# Substitutions in a minibinder against a DJ-1/PfpI domain protein

The target is a bacterial DJ-1/PfpI domain-containing protein.

Target sequence: MKPLRQIAFVLEDFALQSPAQQLLDRFLLGYRRAGAFHKLDGLRVTAARAGDFLSPSAALLQMRANKAGLQLTDLPTALRDADAIVIVPRANSVAPVEAQLTAALTHAKRGASCFVFGALAANLAAARTFAALAAARQVTLASGTVLPTTWRLPQIDLPPQARVDEALIVVQGASPLAELHALDGLLPVLERRAGGERGVRQVKFLSGRELWRAGDRREWSWPLLSAALSRSDSPQGDAILDGRTQDLVGLGLVPKLATNPRGWLLEHTDGVRTTLLVLDGVVADFNFAVRLADGSNLSAQLFRAPVPGQEHYSQLAAALEDFFRTGTPPWPAQCSLLTAGLLDACRQTAAQPSVWLRTPELSFR

Starting minibinder sequence: MRRRRFMSYIDDKELDDLLDNPDRVKDYLKEKFGLDITEEELAEAMEFLRALKKDIPPKLRFRDGTKVYLAIESVDSIFR

Every structure and change in binding here is predicted, not measured.

## Y9N+K53N

Is the binder worse after Y9N+K53N than the starting sequence? Yes, it is predicted to bind far worse.

The binder's Y9, on the first strand, rests against target P308 and hydrogen-bonds to the backbone of G309. Its K53, in the third helix, only grazes target R32 and G35. The variant cannot be placed reliably on the target. Losing the ring against the proline is a plausible cause, though either substitution could be responsible.

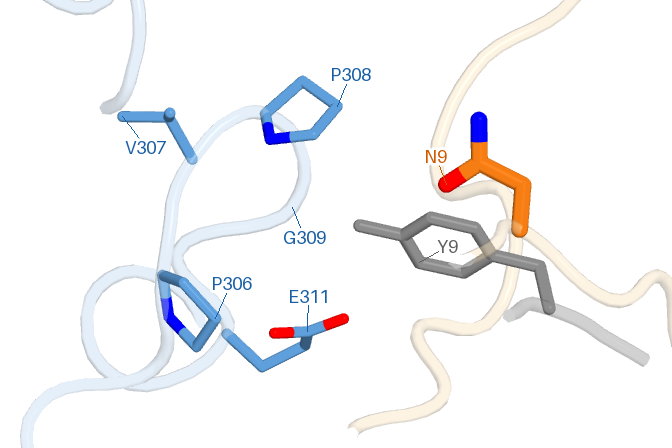
Y9N near target P308 and G309, with the old side chain gray, the new one orange and target residues blue. Here and below, any dashes link polar atoms that lie close in one sampled model; the discussion ignores those that don't recur across predictions.

## K59R+G65N

What happens if K59R+G65N is introduced? Predicted binding drops sharply.

On the binder's second strand, K59 forms a salt bridge with target D233 and touches F303. Binder G65, on the third strand, brushes target G243. No dependable binding arrangement emerges. Arginine keeps the charge, so perhaps its broader tip fits poorly, or position 65 needs glycine's flexibility.

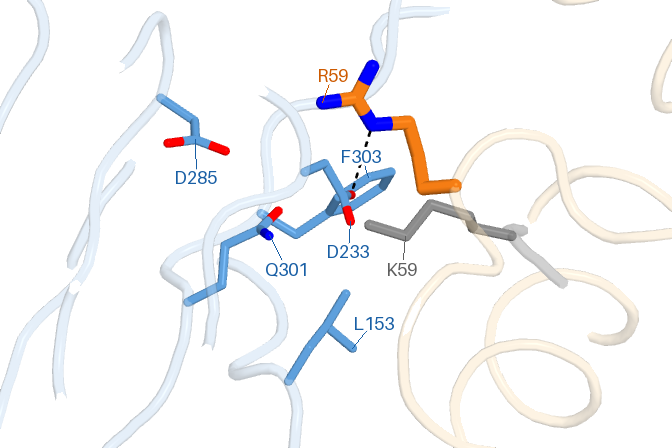
K59R beside target L153, D233 and F303.

## D55P+F79Y

Gain, loss or no change from D55P+F79Y? A large predicted loss.

The binder's loop residue D55 pairs with target R32 and hydrogen-bonds to the backbone of A34 and G35, while its own backbone bonds to target W151. In the binder's fourth helix, F79 lies against target L29, M63 and R64. The variant's placement is uncertain. Proline removes both the charge and the backbone NH, making it a likely culprit, but tyrosine's added hydroxyl may also matter.

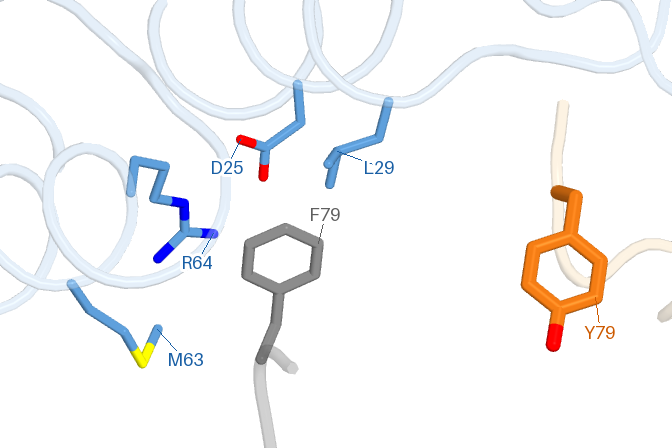
F79Y, overlaid on the parent's pose, near target L29, M63 and R64.

## R3K+R63W

Keep, cut or shrug at R3K+R63W? Cut, since modelled binding is much weaker.

Both are binder loop positions: R3 has no lasting target contact, and R63 skims target D242 and G243. These sparse contacts do not explain the drop, and the variant offers no trustworthy complex to inspect.

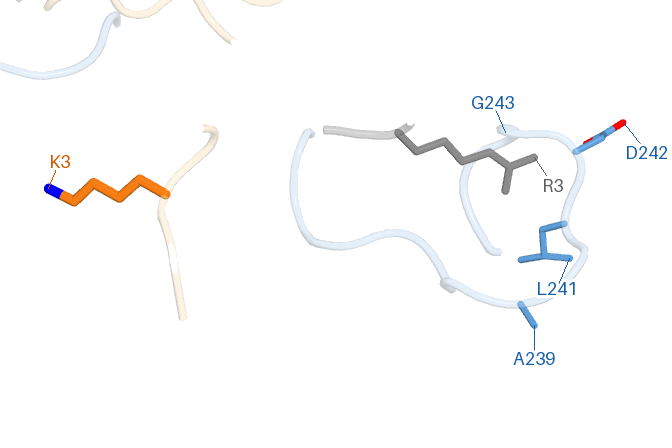
R3K, overlaid on the parent's pose, near target A239, L241, D242 and G243.

## K59E+F79I

Is K59E+F79I likely to reinforce the interaction? No, predicted binding stays about the same, and the parent sequence is retained.

Binder E59 still touches target F303, but puts a negative charge beside D233 where there was a salt bridge. Binder I79 gives up target L29 and M63, keeps R64 and adds a hydrogen bond to it through its own backbone. The salt bridge from position 59 therefore looks dispensable, unless the two substitutions offset each other.

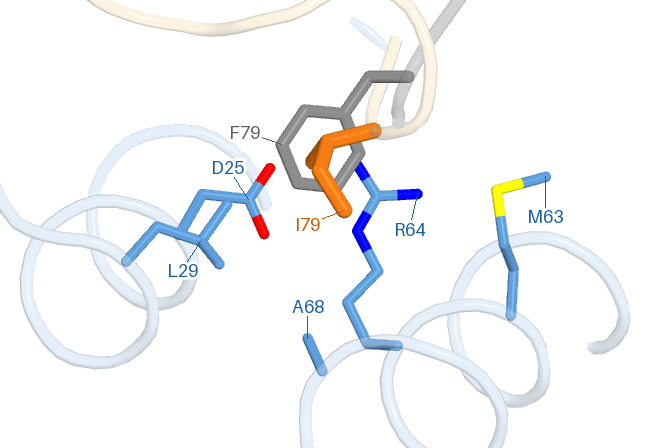
F79I with target L29, M63 and R64.

## K59R+Y69Q

Any binding penalty from K59R+Y69Q? Yes, a heavy one is predicted.

Y69, on the binder's third strand, fits against target F303, A305 and P306 and hydrogen-bonds to E311. Glutamine can hydrogen-bond but has no broad aromatic face, and the variant finds no convincing position. The missing ring may be the reason, although K59R also appears in an earlier steep loss.

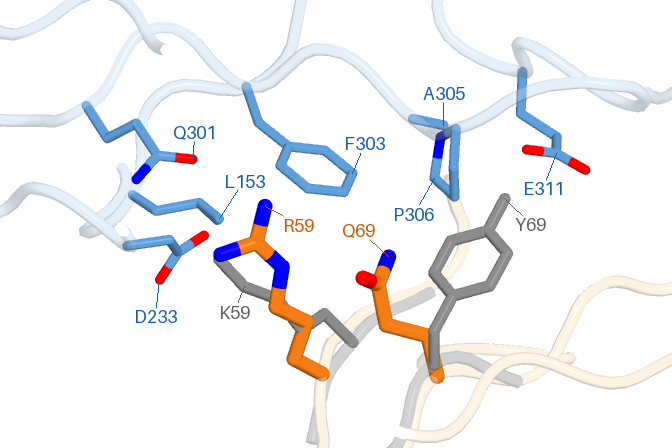
K59R+Y69Q, overlaid on the parent's pose, among target D233, F303, P306 and E311.

## D76L

Does D76L make a worse binder than the parent sequence? Yes, it is expected to bind far worse.

D76, in the binder's fourth helix, makes only glancing contact with target L29. Leucine might seem a natural partner for another leucine, yet the variant has no reliable bound structure. This lone substitution shows that the position matters, but the old contact does not reveal why.

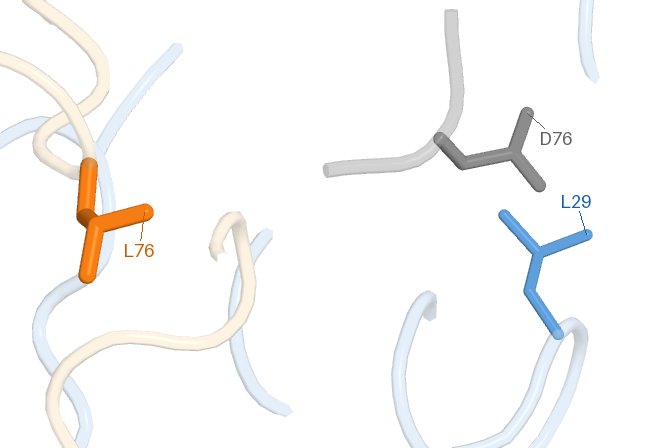
D76L, overlaid on the parent's pose, next to target L29.

## F48D

What does introducing F48D do to binding? Predicted binding increases.

Position 48 sits in the binder's third helix, and neither phenylalanine nor aspartate contacts the target consistently. The contacts cannot account for the gain, which may come indirectly from how the binder folds. F48D joins the parent sequence.

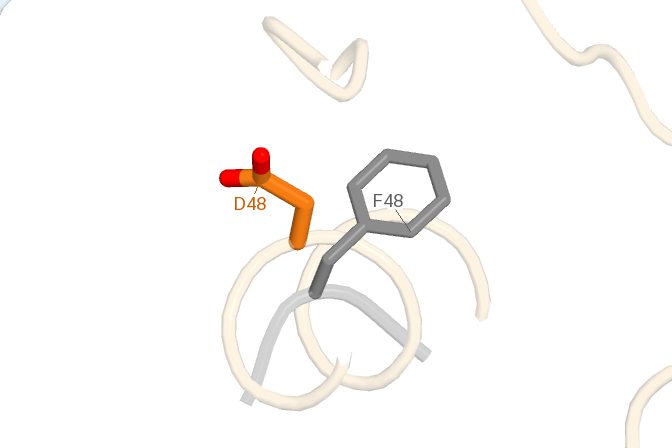
F48D, with no target residue close enough to be drawn.

## I56G+K59H

Does I56G+K59H bring a gain, a loss or no change? A predicted gain.

Binder loop position 56 grazes target W151 both before and after. Binder H59 trades lysine's salt bridge with target D233 and firm contact with L153 for light touches on L153 and F303.

The binder also shifts. Its R3 reaches target I240, and its D55 settles against target R33 and A34. Three binder-to-target links disappear: Y9 to the G309 backbone, R61 to D233, and Y69 to A305. Glycine may let the loop seat D55 more snugly, though its effect cannot be separated from histidine's. Both substitutions are carried forward.

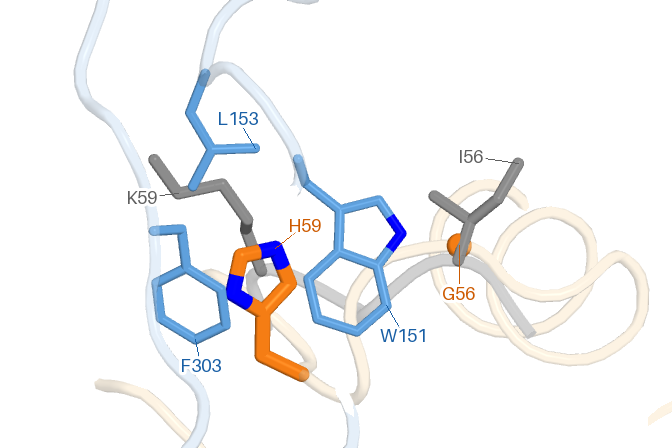
I56G+K59H near target W151, L153 and F303, with the old binder overlaid on the new pose.

## D12G+F79L

What is the call on D12G+F79L: keep, cut or indifferent? Cut, because computed binding worsens.

In the binder's first helix, glycine removes the salt bridge from D12 to target R32. Binder L79 keeps target L29 and R64 but misses M63 and A68, which phenylalanine reaches. Among other changes, binder E73 loses its salt bridge with target R26. The lost charge pairs and the smaller hydrophobic footprint could both contribute.

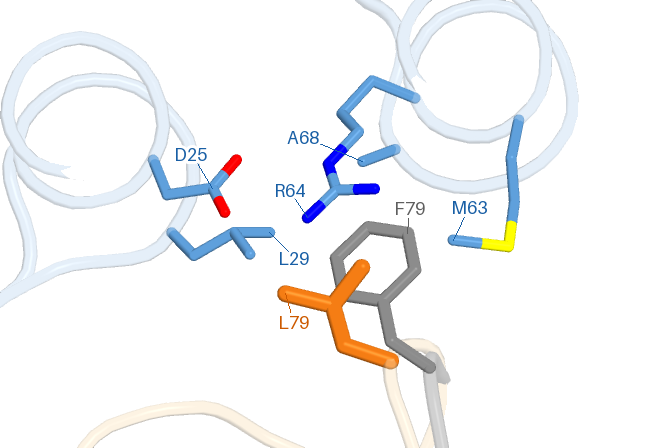
F79L with target L29, M63, R64 and A68.

## E73D+I78V

Is the interaction likely to be strengthened by E73D+I78V? No, it is predicted to remain much as it is.

Although shorter, aspartate at binder loop position 73 preserves the salt bridge with target R26 and the hydrogen bonds with E311 and S314, giving up only contact with R32. The acidic group seems to matter more than its reach. Position 78, in the binder's fourth helix, has no persistent contact either way. The parent sequence is unchanged.

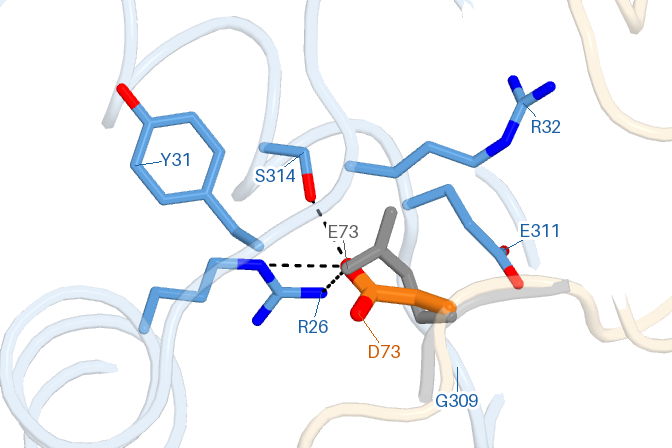
E73D among target R26, R32, E311 and S314.

## S74D+V75L

Does S74D+V75L carry a binding penalty? None; the prediction is a bonus.

In the binder's loop, D74 meets target P308, where serine had no regular partner. Next door in the fourth helix, L75 leans on target D25 and R26, whereas valine touched L29. Binder Y69, E73 and D76 also gain contacts with target V307, Y31 and L16, respectively, and binder K53 no longer sits near the like charge of target R32. A closer overall fit may explain the improvement. Both substitutions enter the parent sequence.

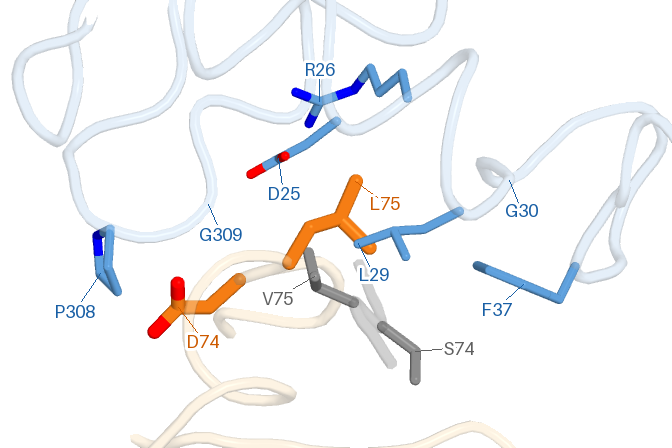
S74D+V75L near target D25, R26, L29 and P308.

## F79P

Is binding worse with F79P than with the parent sequence? Yes, it is modelled as worse.

Binder F79 spans target L29, M63, R64, K67 and A68. Proline rests only against M63, with a hydrogen bond from its backbone to R64. The binder moves, its Y69 loses links to target P306 and V307, and its K53 again approaches target R32. Proline is probably too compact to cover this patch, and may distort the helix.

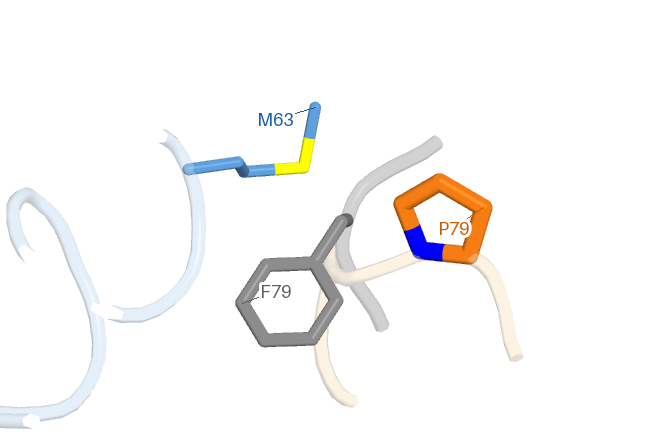
F79P beside target M63, with the old binder overlaid on the new pose.

## D12I+L75Y

Suppose D12I+L75Y goes in: what happens to binding? It is predicted to decrease.

Binder I12 touches target A36 but cannot form the salt bridge with R32. Binder Y75 keeps target D25 and R26, adds L29 and hydrogen-bonds to the G30 backbone. Other contacts appear too, but binder R5 and Y69 lose hydrogen bonds to the backbones of target D233 and P306, respectively. Both variants lacking D12 fare worse, suggesting that its charge is useful, though neither isolates it.

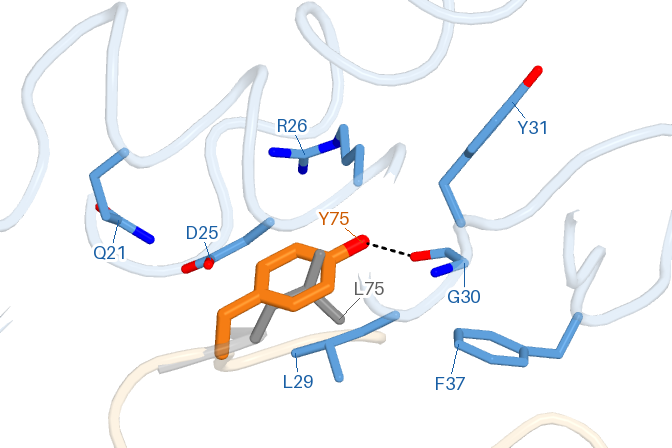
L75Y among target D25, R26, L29 and G30.

## P57V

Gain, loss or no change with P57V? A large loss in predicted binding.

The binder's loop residue P57 nestles against the aromatic rings of target W151 and F303, while valine retains only W151. The binder repositions and, despite some new contacts, its D55 loses hold of target R33 and A34. Proline's rigid ring probably both fills this site and shapes the loop that presents D55.

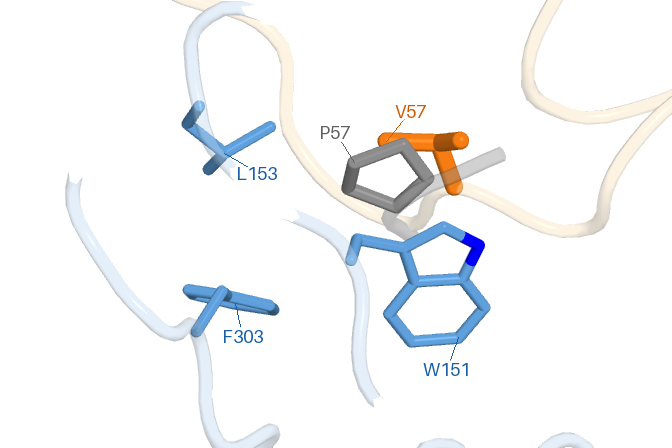
P57V near target W151, L153 and F303.

## F48D+I56G+K59H+S74D+V75L

The best design combines these five substitutions. It has a confidently modelled interface and is predicted to bind far better than the starting sequence.

Final sequence: MRRRRFMSYIDDKELDDLLDNPDRVKDYLKEKFGLDITEEELAEAMEDLRALKKDGPPHLRFRDGTKVYLAIEDLDSIFR

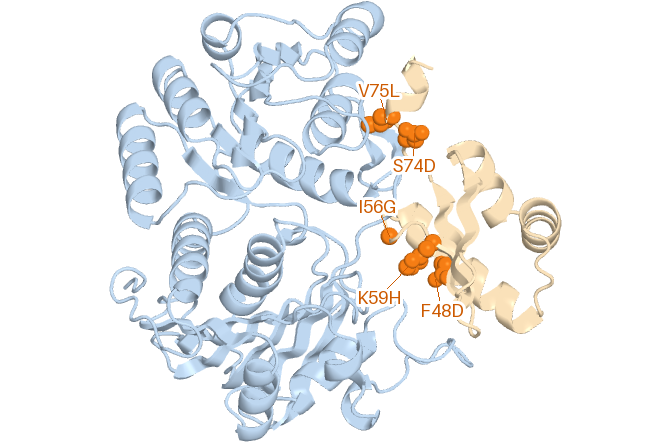
The final complex, with the target pale blue, the binder pale orange and side chains that differ from the start as orange spheres.

## What this target wants from a binder

The predictions favor proline at binder position 57, against target W151 and F303, and a large hydrophobic side chain at 79, where phenylalanine covers the target patch around L29, M63 and R64. They also favor aspartate at 76, which pairs with target R64 in the final model. Single substitutions support all three, as well as aspartate at 48, away from the interface.

Paired substitutions suggest, less firmly, that the binder benefits from acidic residues at 12 and 55 for target R32, either acid at 73 for target R26, and tyrosines at 9 and 69 along the target loop around P308. Binder G56 with H59, and D74 with L75, are favored as pairs.

The predictions argue against valine at 57, leucine at 76 and proline at 79. Arginine at 59 and the removal of D12, D55 or either of those tyrosines also look risky, although each is seen only alongside another substitution.